Interviewer: The target is a helicase-associated domain-containing protein from unclassified Pseudofrankia, possibly just one domain of it.

Target sequence: MSAPPDPAAEAEAAEFERGLHAIRVHAAGHGTTEVPHGYVDESGFPLAVWVAVQREAHLEQRLGDARRAALVRLPGWRWLWRLSARLDRCDLLRPHSELENDSSQAR

Starting binder: SGELYELYKLETEIFDAFESGDEEAAKRALEELIRRAEEKYRDRLRSFYEMLKRSRGRISRKDAEEMVELFNEILA

This is the structural model for those sequences.
Amino acid sequence: MSAPPDPAAEAEAAEFERGLHAIRVHAAGHGTTEVPHGYVDESGFPLAVWVAVQREAHLEQRLGDARRAALVRLPGWRWLWRLSARLDRCDLLRPHSELENDSSQAR
Amino acid sequence: SGELYELYKLETEIFDAFESGDEEAAKRALEELIRRAEEKYRDRLRSFYEMLKRSRGRISRKDAEEMVELFNEILA
């Protein structure tokens, strides 16, 4: 009586589950879900790309509630990209006494 | 293209400005973020903006980390 499953929807769900498994394994081994740019895990899974796809889907409000909940439970999961590495490179403004001589430009 | 993506772009602009030492770009992006963010975040964003103005944009690593937590809450 029920309609046959939609193969495209099933394939898409399987792809999400593969990525979720991969990021859980990564977190278990590294203590965080933060991954380097372009990172491919030991099994050949393109984990950095997958993470970026999930973040973009969320930002475009296309990520379902169940998937969002699964990701935010991961250790260190953030919607902002690579923030710890960005803070390490931040040229925070110099002490007040030096501010008038700063000529740095935006990139 | 949702409002959440626009907030993310503003947050990214703020970090880009900090990386380049461009205080004015950071302030401009933060002003827009204050205008567009949900009301429940505006007092915390304004507090950070006033701190940025008082210190001529100079912030501690700890304050930057607190800003990151706020920015992530806004996007969650």

Designer: All structures and binding effects here are computed predictions, not experimental measurements.

Interviewer: Is the binder variant with D16→F and I59→L stronger than the starting design?

Designer: No, it is predicted to be weaker. In the binder's first helix, D16 forms a salt bridge with target R86, while phenylalanine finds no lasting partner. In a binder loop, I59 rests against target L92, whereas leucine only grazes L92, L93 and R94. Either loss could be responsible.

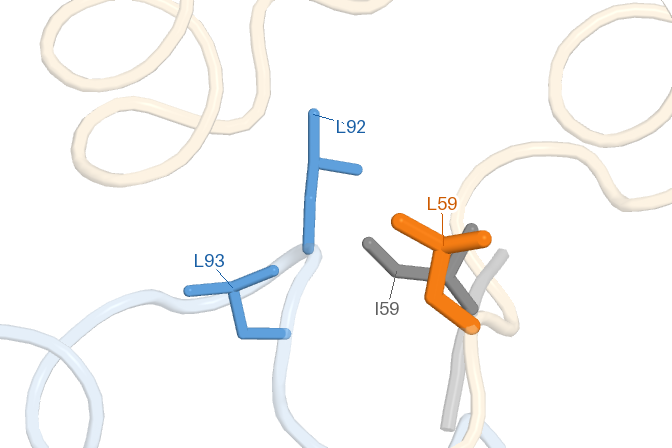
I59→L near target L92 and L93, with the old binder laid onto the new pose; in close-ups, old side chains are gray, new ones orange and target residues blue. In every panel, a dashed line is a polar contact in that particular model; only those that persist from model to model count as bonds in the text.

Interviewer: Is binding preserved with E11→K and E23→L?

Designer: No, predicted binding falls sharply. Binder E11, in the first helix, lies against target L80, and E23, in the second, just brushes target L93. The variant has no reliable docked position, so I can't separate the charge reversal from the added hydrophobic side chain.

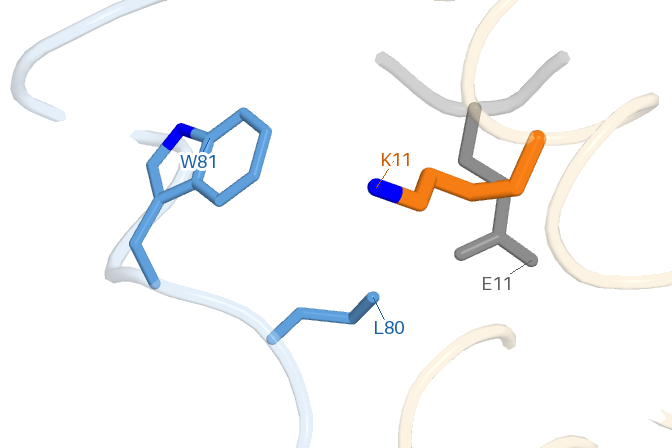
E11→K with target L80 and W81.

Interviewer: How would you describe the impact of F15→Y?

Designer: Negative, according to the prediction. Binder F15 nestles against L83, R86 and L87 on a target helix. Tyrosine keeps both leucines but loses R86, suggesting that a polar hydroxyl is a poor fit for this largely hydrophobic patch.

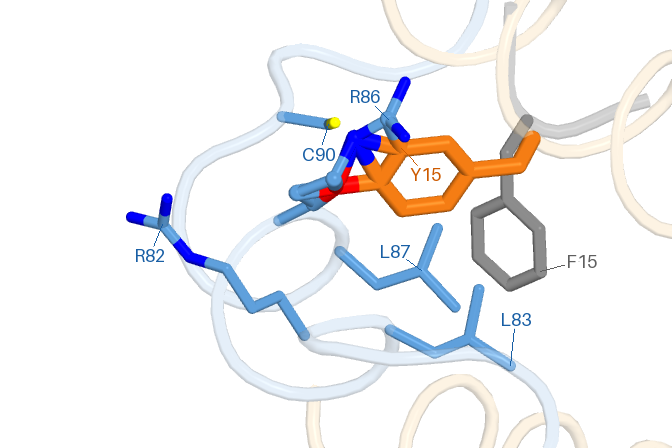
F15→Y with target R82, L83, R86, L87 and C90.

Interviewer: Suppose someone swaps in E19→W and G21→V. Is that an upgrade?

Designer: No, it is a large predicted downgrade. Binder E19 pairs with target R86 and R89 and touches C90, while G21, in the following loop, skims target L93. The variant's placement is uncertain. Tryptophan cannot make those salt bridges, and valine may strain the loop, so either could contribute.

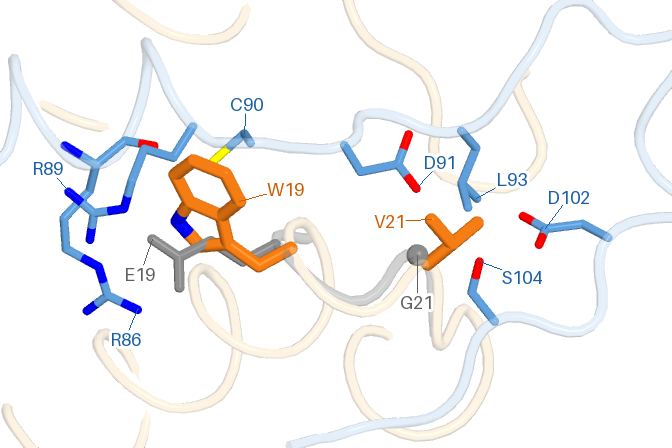
E19→W and G21→V, laid onto the earlier design's pose, with target residues including R86, R89, C90 and L93.

Interviewer: Do Y5→E and D22→R bring about stronger binding?

Designer: No, modelled binding weakens greatly. Binder Y5, early in the first helix, leans on target L59, while loop residue D22 has no consistent target contact. No trustworthy arrangement emerges for the variant. A charge beside that leucine may be costly, but the edits aren't tested apart.

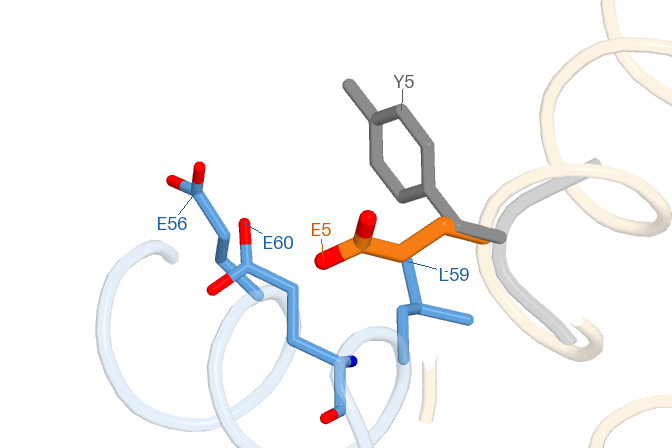
Y5→E, laid onto the earlier design's pose, with target E56, L59 and E60.

Interviewer: Is R61→E bad news for binding?

Designer: Yes, the prediction says so. Binder R61, in the fourth helix, lies against target L87 and forms a salt bridge with D88. Glutamate puts a negative charge near that aspartate, probably turning attraction into repulsion. Binder I59 gains contact with target L93, but E19 loses target C90.

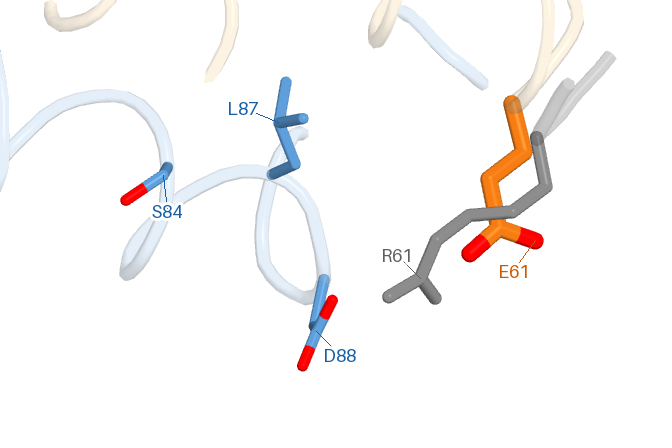
R61→E with target S84, L87 and D88.

Interviewer: Is the I59→V variant stronger than the running best?

Designer: No, they are predicted to be about equivalent. Isoleucine's packing on target L92 gives way to a hydrogen bond between the two backbones. Binder R58 gains a salt bridge with target E98, while binder F15 loses target L87. These changes may cancel out, and I59 stays.

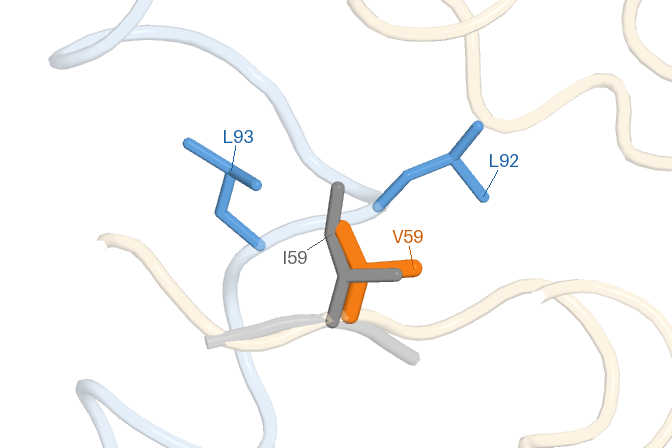
I59→V with target L92 and L93.

Interviewer: Is binding preserved with F15→E?

Designer: No, it is expected to drop. The ring's contacts with target L83, R86 and L87 give way to glutamate touching L80 and L83 and hydrogen bonding to the L83 backbone. The binder shifts: its D16 trades target R86 for R82, and its R61 loses target D88. Despite some new packing elsewhere, the patch seems to prefer a nonpolar ring, as tyrosine also suggests.

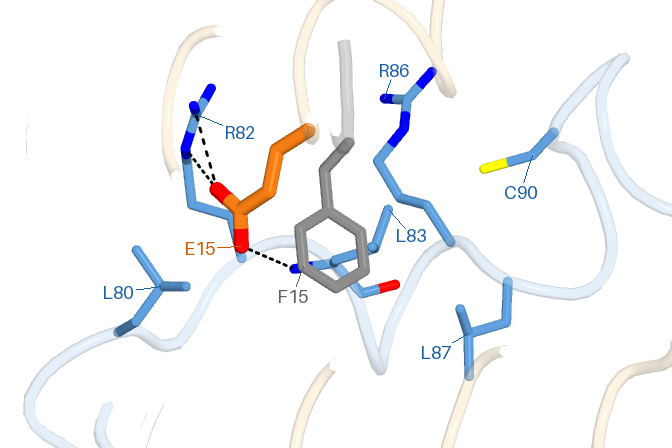
F15→E with target L80, R82, L83, R86, L87 and C90.

Interviewer: What is the impact of S20→L?

Designer: Most likely negligible, going by the prediction. At the end of the binder's first helix, neither serine nor leucine holds a contact with the target. Binder E19 gains packing against target R86, but the leucine apparently has nothing to bury itself against. S20 stays.

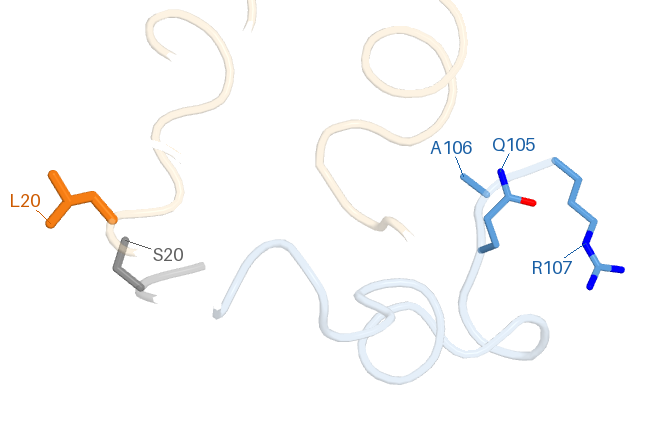
S20→L with target Q105, A106 and R107.

Interviewer: Would swapping in R58→E be an upgrade?

Designer: No, a predicted downgrade. From its loop, binder R58 lies along target L93 and R94 and hydrogen bonds to the L93 backbone. Glutamate only brushes L92 and H96. It is shorter and its side chain cannot donate a hydrogen bond, which may explain the loss.

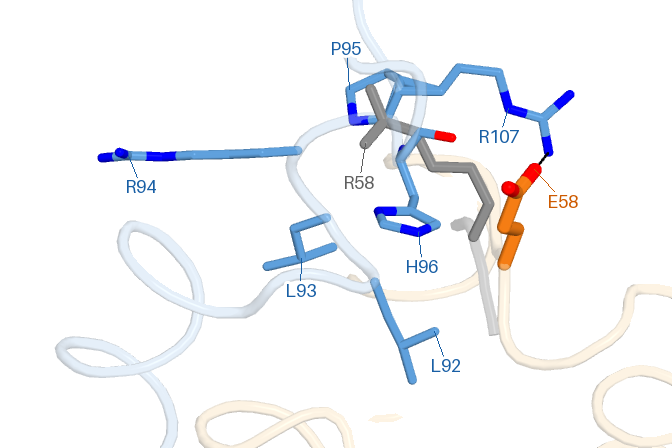
R58→E with target L92, L93, R94, P95, H96 and R107.

Interviewer: Does N72→E bring about stronger binding than the running best?

Designer: Yes, stronger binding is predicted. Binder N72, in the fourth helix, touches target R78 and hydrogen bonds to the W79 backbone. Glutamate keeps both, adds packing on W79 and bonds to the L80 backbone too. Its longer reach and carboxylate plausibly suit this loop's backbone NH groups. This variant becomes the running best.

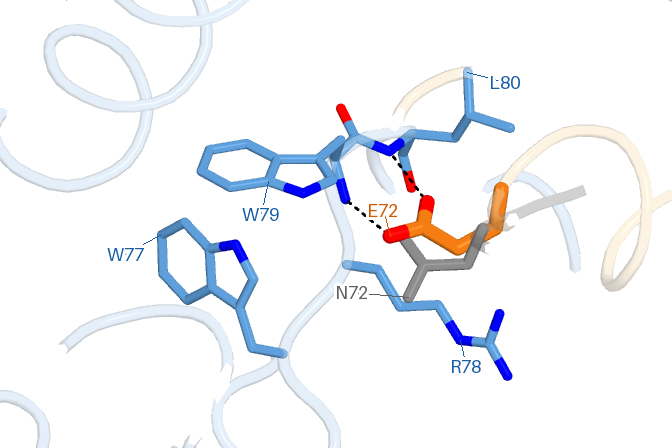
N72→E with target W77, R78, W79 and L80.

Interviewer: Are S1→Q and R61→T bad news for binding?

Designer: Yes, very bad news in the prediction. At the binder's tip, the S1 backbone hydrogen bonds to target Q61, and glutamine keeps no stable contact. Threonine gives up R61's hold on target L87 and D88, merely grazing R94. That fits the earlier result with glutamate at 61, though both edits may share the blame.

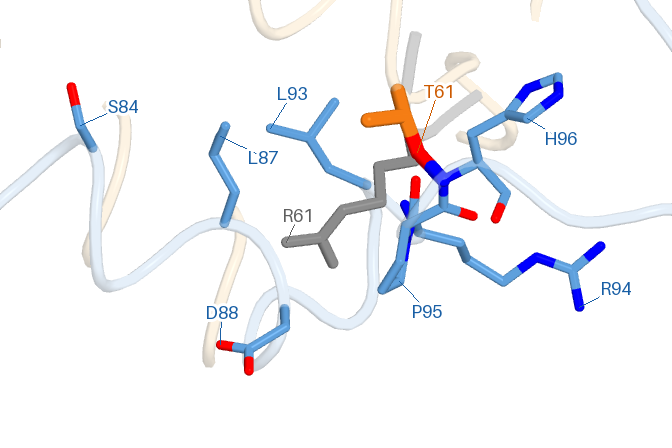
R61→T with target residues including S84, L87, D88 and R94.

Interviewer: Is the F18→L variant a stronger binder than the running best?

Designer: No, it is computed to be weaker. In the running best, binder F18 sits against target C90 and L92, with backbone hydrogen bonds to D91 and L92. Leucine retains none of this, and neighbouring E19 loses its packing on target R89. In this setting, the smaller side chain seems unable to hold the target loop.

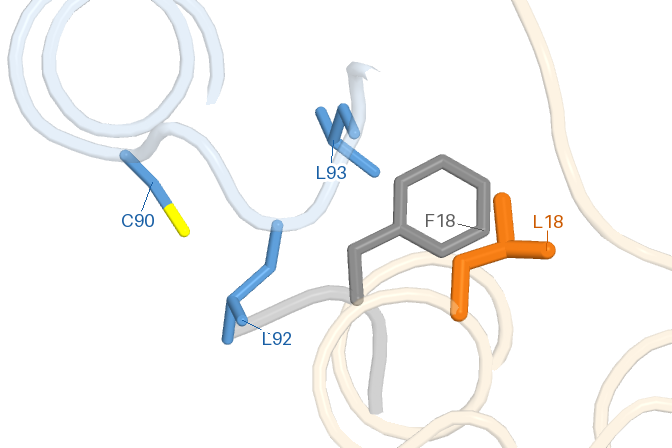
F18→L with target C90, L92 and L93.

Interviewer: Is binding preserved with Y5→L and V68→Y?

Designer: Preserved and improved, the prediction says. Binder L5 keeps the packing and backbone hydrogen bond that Y5 makes with target L59. In the fourth helix, V68 touches target L83 and L87, whereas tyrosine touches L80 and L83 and hydrogen bonds to the W81 backbone. Binder Y8 and F15 also gain contact with target W81. The new contacts point toward Y68, but neither edit is isolated. Both join E72 in the running best.

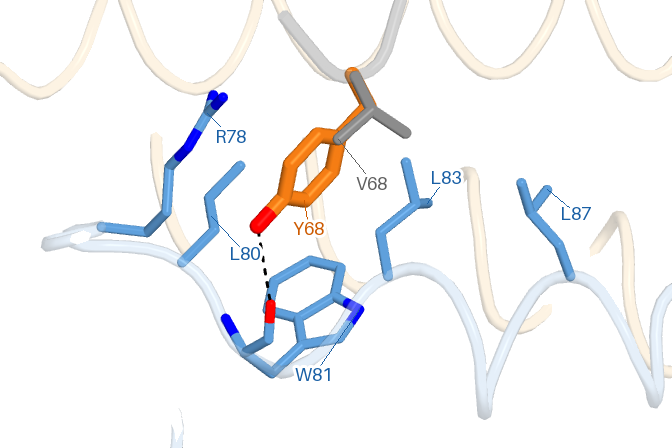
V68→Y with target R78, L80, W81, L83 and L87.

Interviewer: How would you describe the impact of F18→L on this running best?

Designer: Positive, by the prediction. Binder F18 again has its packing on target C90 and L92 and its backbone bonds to D91 and L92, while leucine only skims L92. Binder I59 also loses a backbone bond to target L92, and R61 its salt bridge with target D88. These losses don't explain the gain. Since the same edit is unfavorable before L5 and Y68 arrive, its effect appears to depend on the rest of the binder. L18 is carried forward.

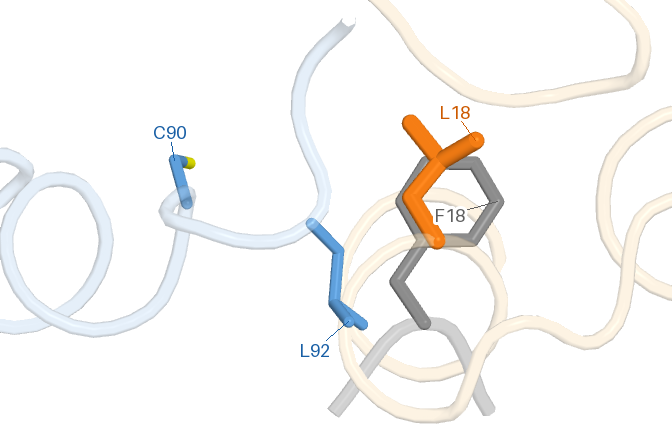
F18→L with target C90 and L92.

Interviewer: Suppose someone swaps in S60→Y. Is that an upgrade?

Designer: No, it is a steep predicted downgrade. Binder S60, in the loop before the fourth helix, lightly touches target L93 and R94. With tyrosine, the binder has no dependable placement. The bulky ring may crowd the target loop or disturb the binder's own, but that is conjecture. S60 stays.

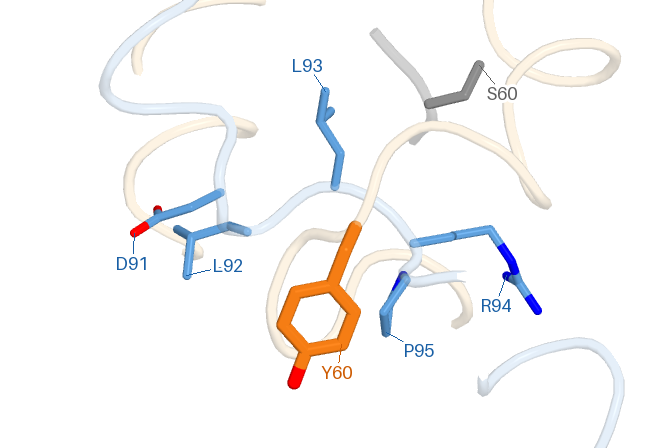
S60→Y, laid onto the earlier design's pose, with target D91, L92, L93, R94 and P95.

Interviewer: Which design is best overall?

Designer: The one carrying Y5→L, F18→L, V68→Y and N72→E. Its predicted binding is far better than the starting design's, and its interface is modelled with confidence.

Final binder: SGELLELYKLETEIFDALESGDEEAAKRALEELIRRAEEKYRDRLRSFYEMLKRSRGRISRKDAEEMYELFEEILA

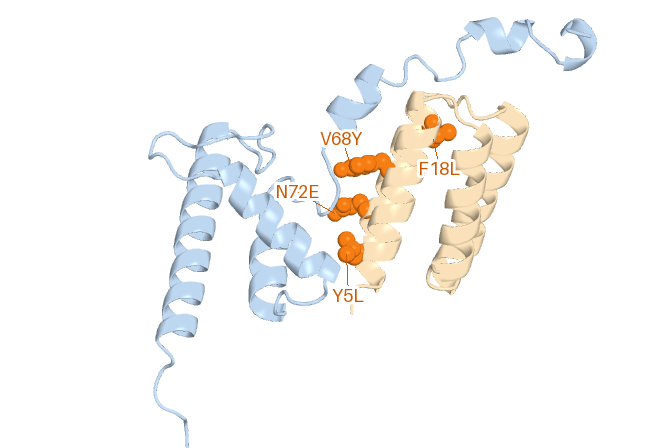
The whole final complex, with the target pale blue, the binder pale orange and side chains that differ from the start as orange spheres.

Interviewer: What does this target want from a binder?

Designer: The predictions favor hydrophobic cover for target L59, L80, W81 and L83, supplied by binder L4, L5, Y8, F15, Y68 and L75. Position 15 does best with phenylalanine among the residues tried. They also favor side chains that hydrogen bond to the target's backbone from W79 to W81, as binder E72 and Y68 do.

Around that core, acidic binder residues meet target arginines: D16 and E19 pair with R86, E19 also with R89, and E69 with R78. Arginine is favored at binder 58, beside the target's L92 to R94 loop, and at 61, against target L87. Binder 59 accepts isoleucine or valine, and serine suits 60 better than tyrosine.

The predictions argue against polar replacements at binder 15, glutamate at 58 or 61, and a bulky ring at 60. Losing the acids at 11, 16 or 19, or adding a charge at 5, also looks risky, though those edits only appear in pairs. Leucine at 20 adds nothing evident, and at 18 it is favored only once L5 and Y68 are in place.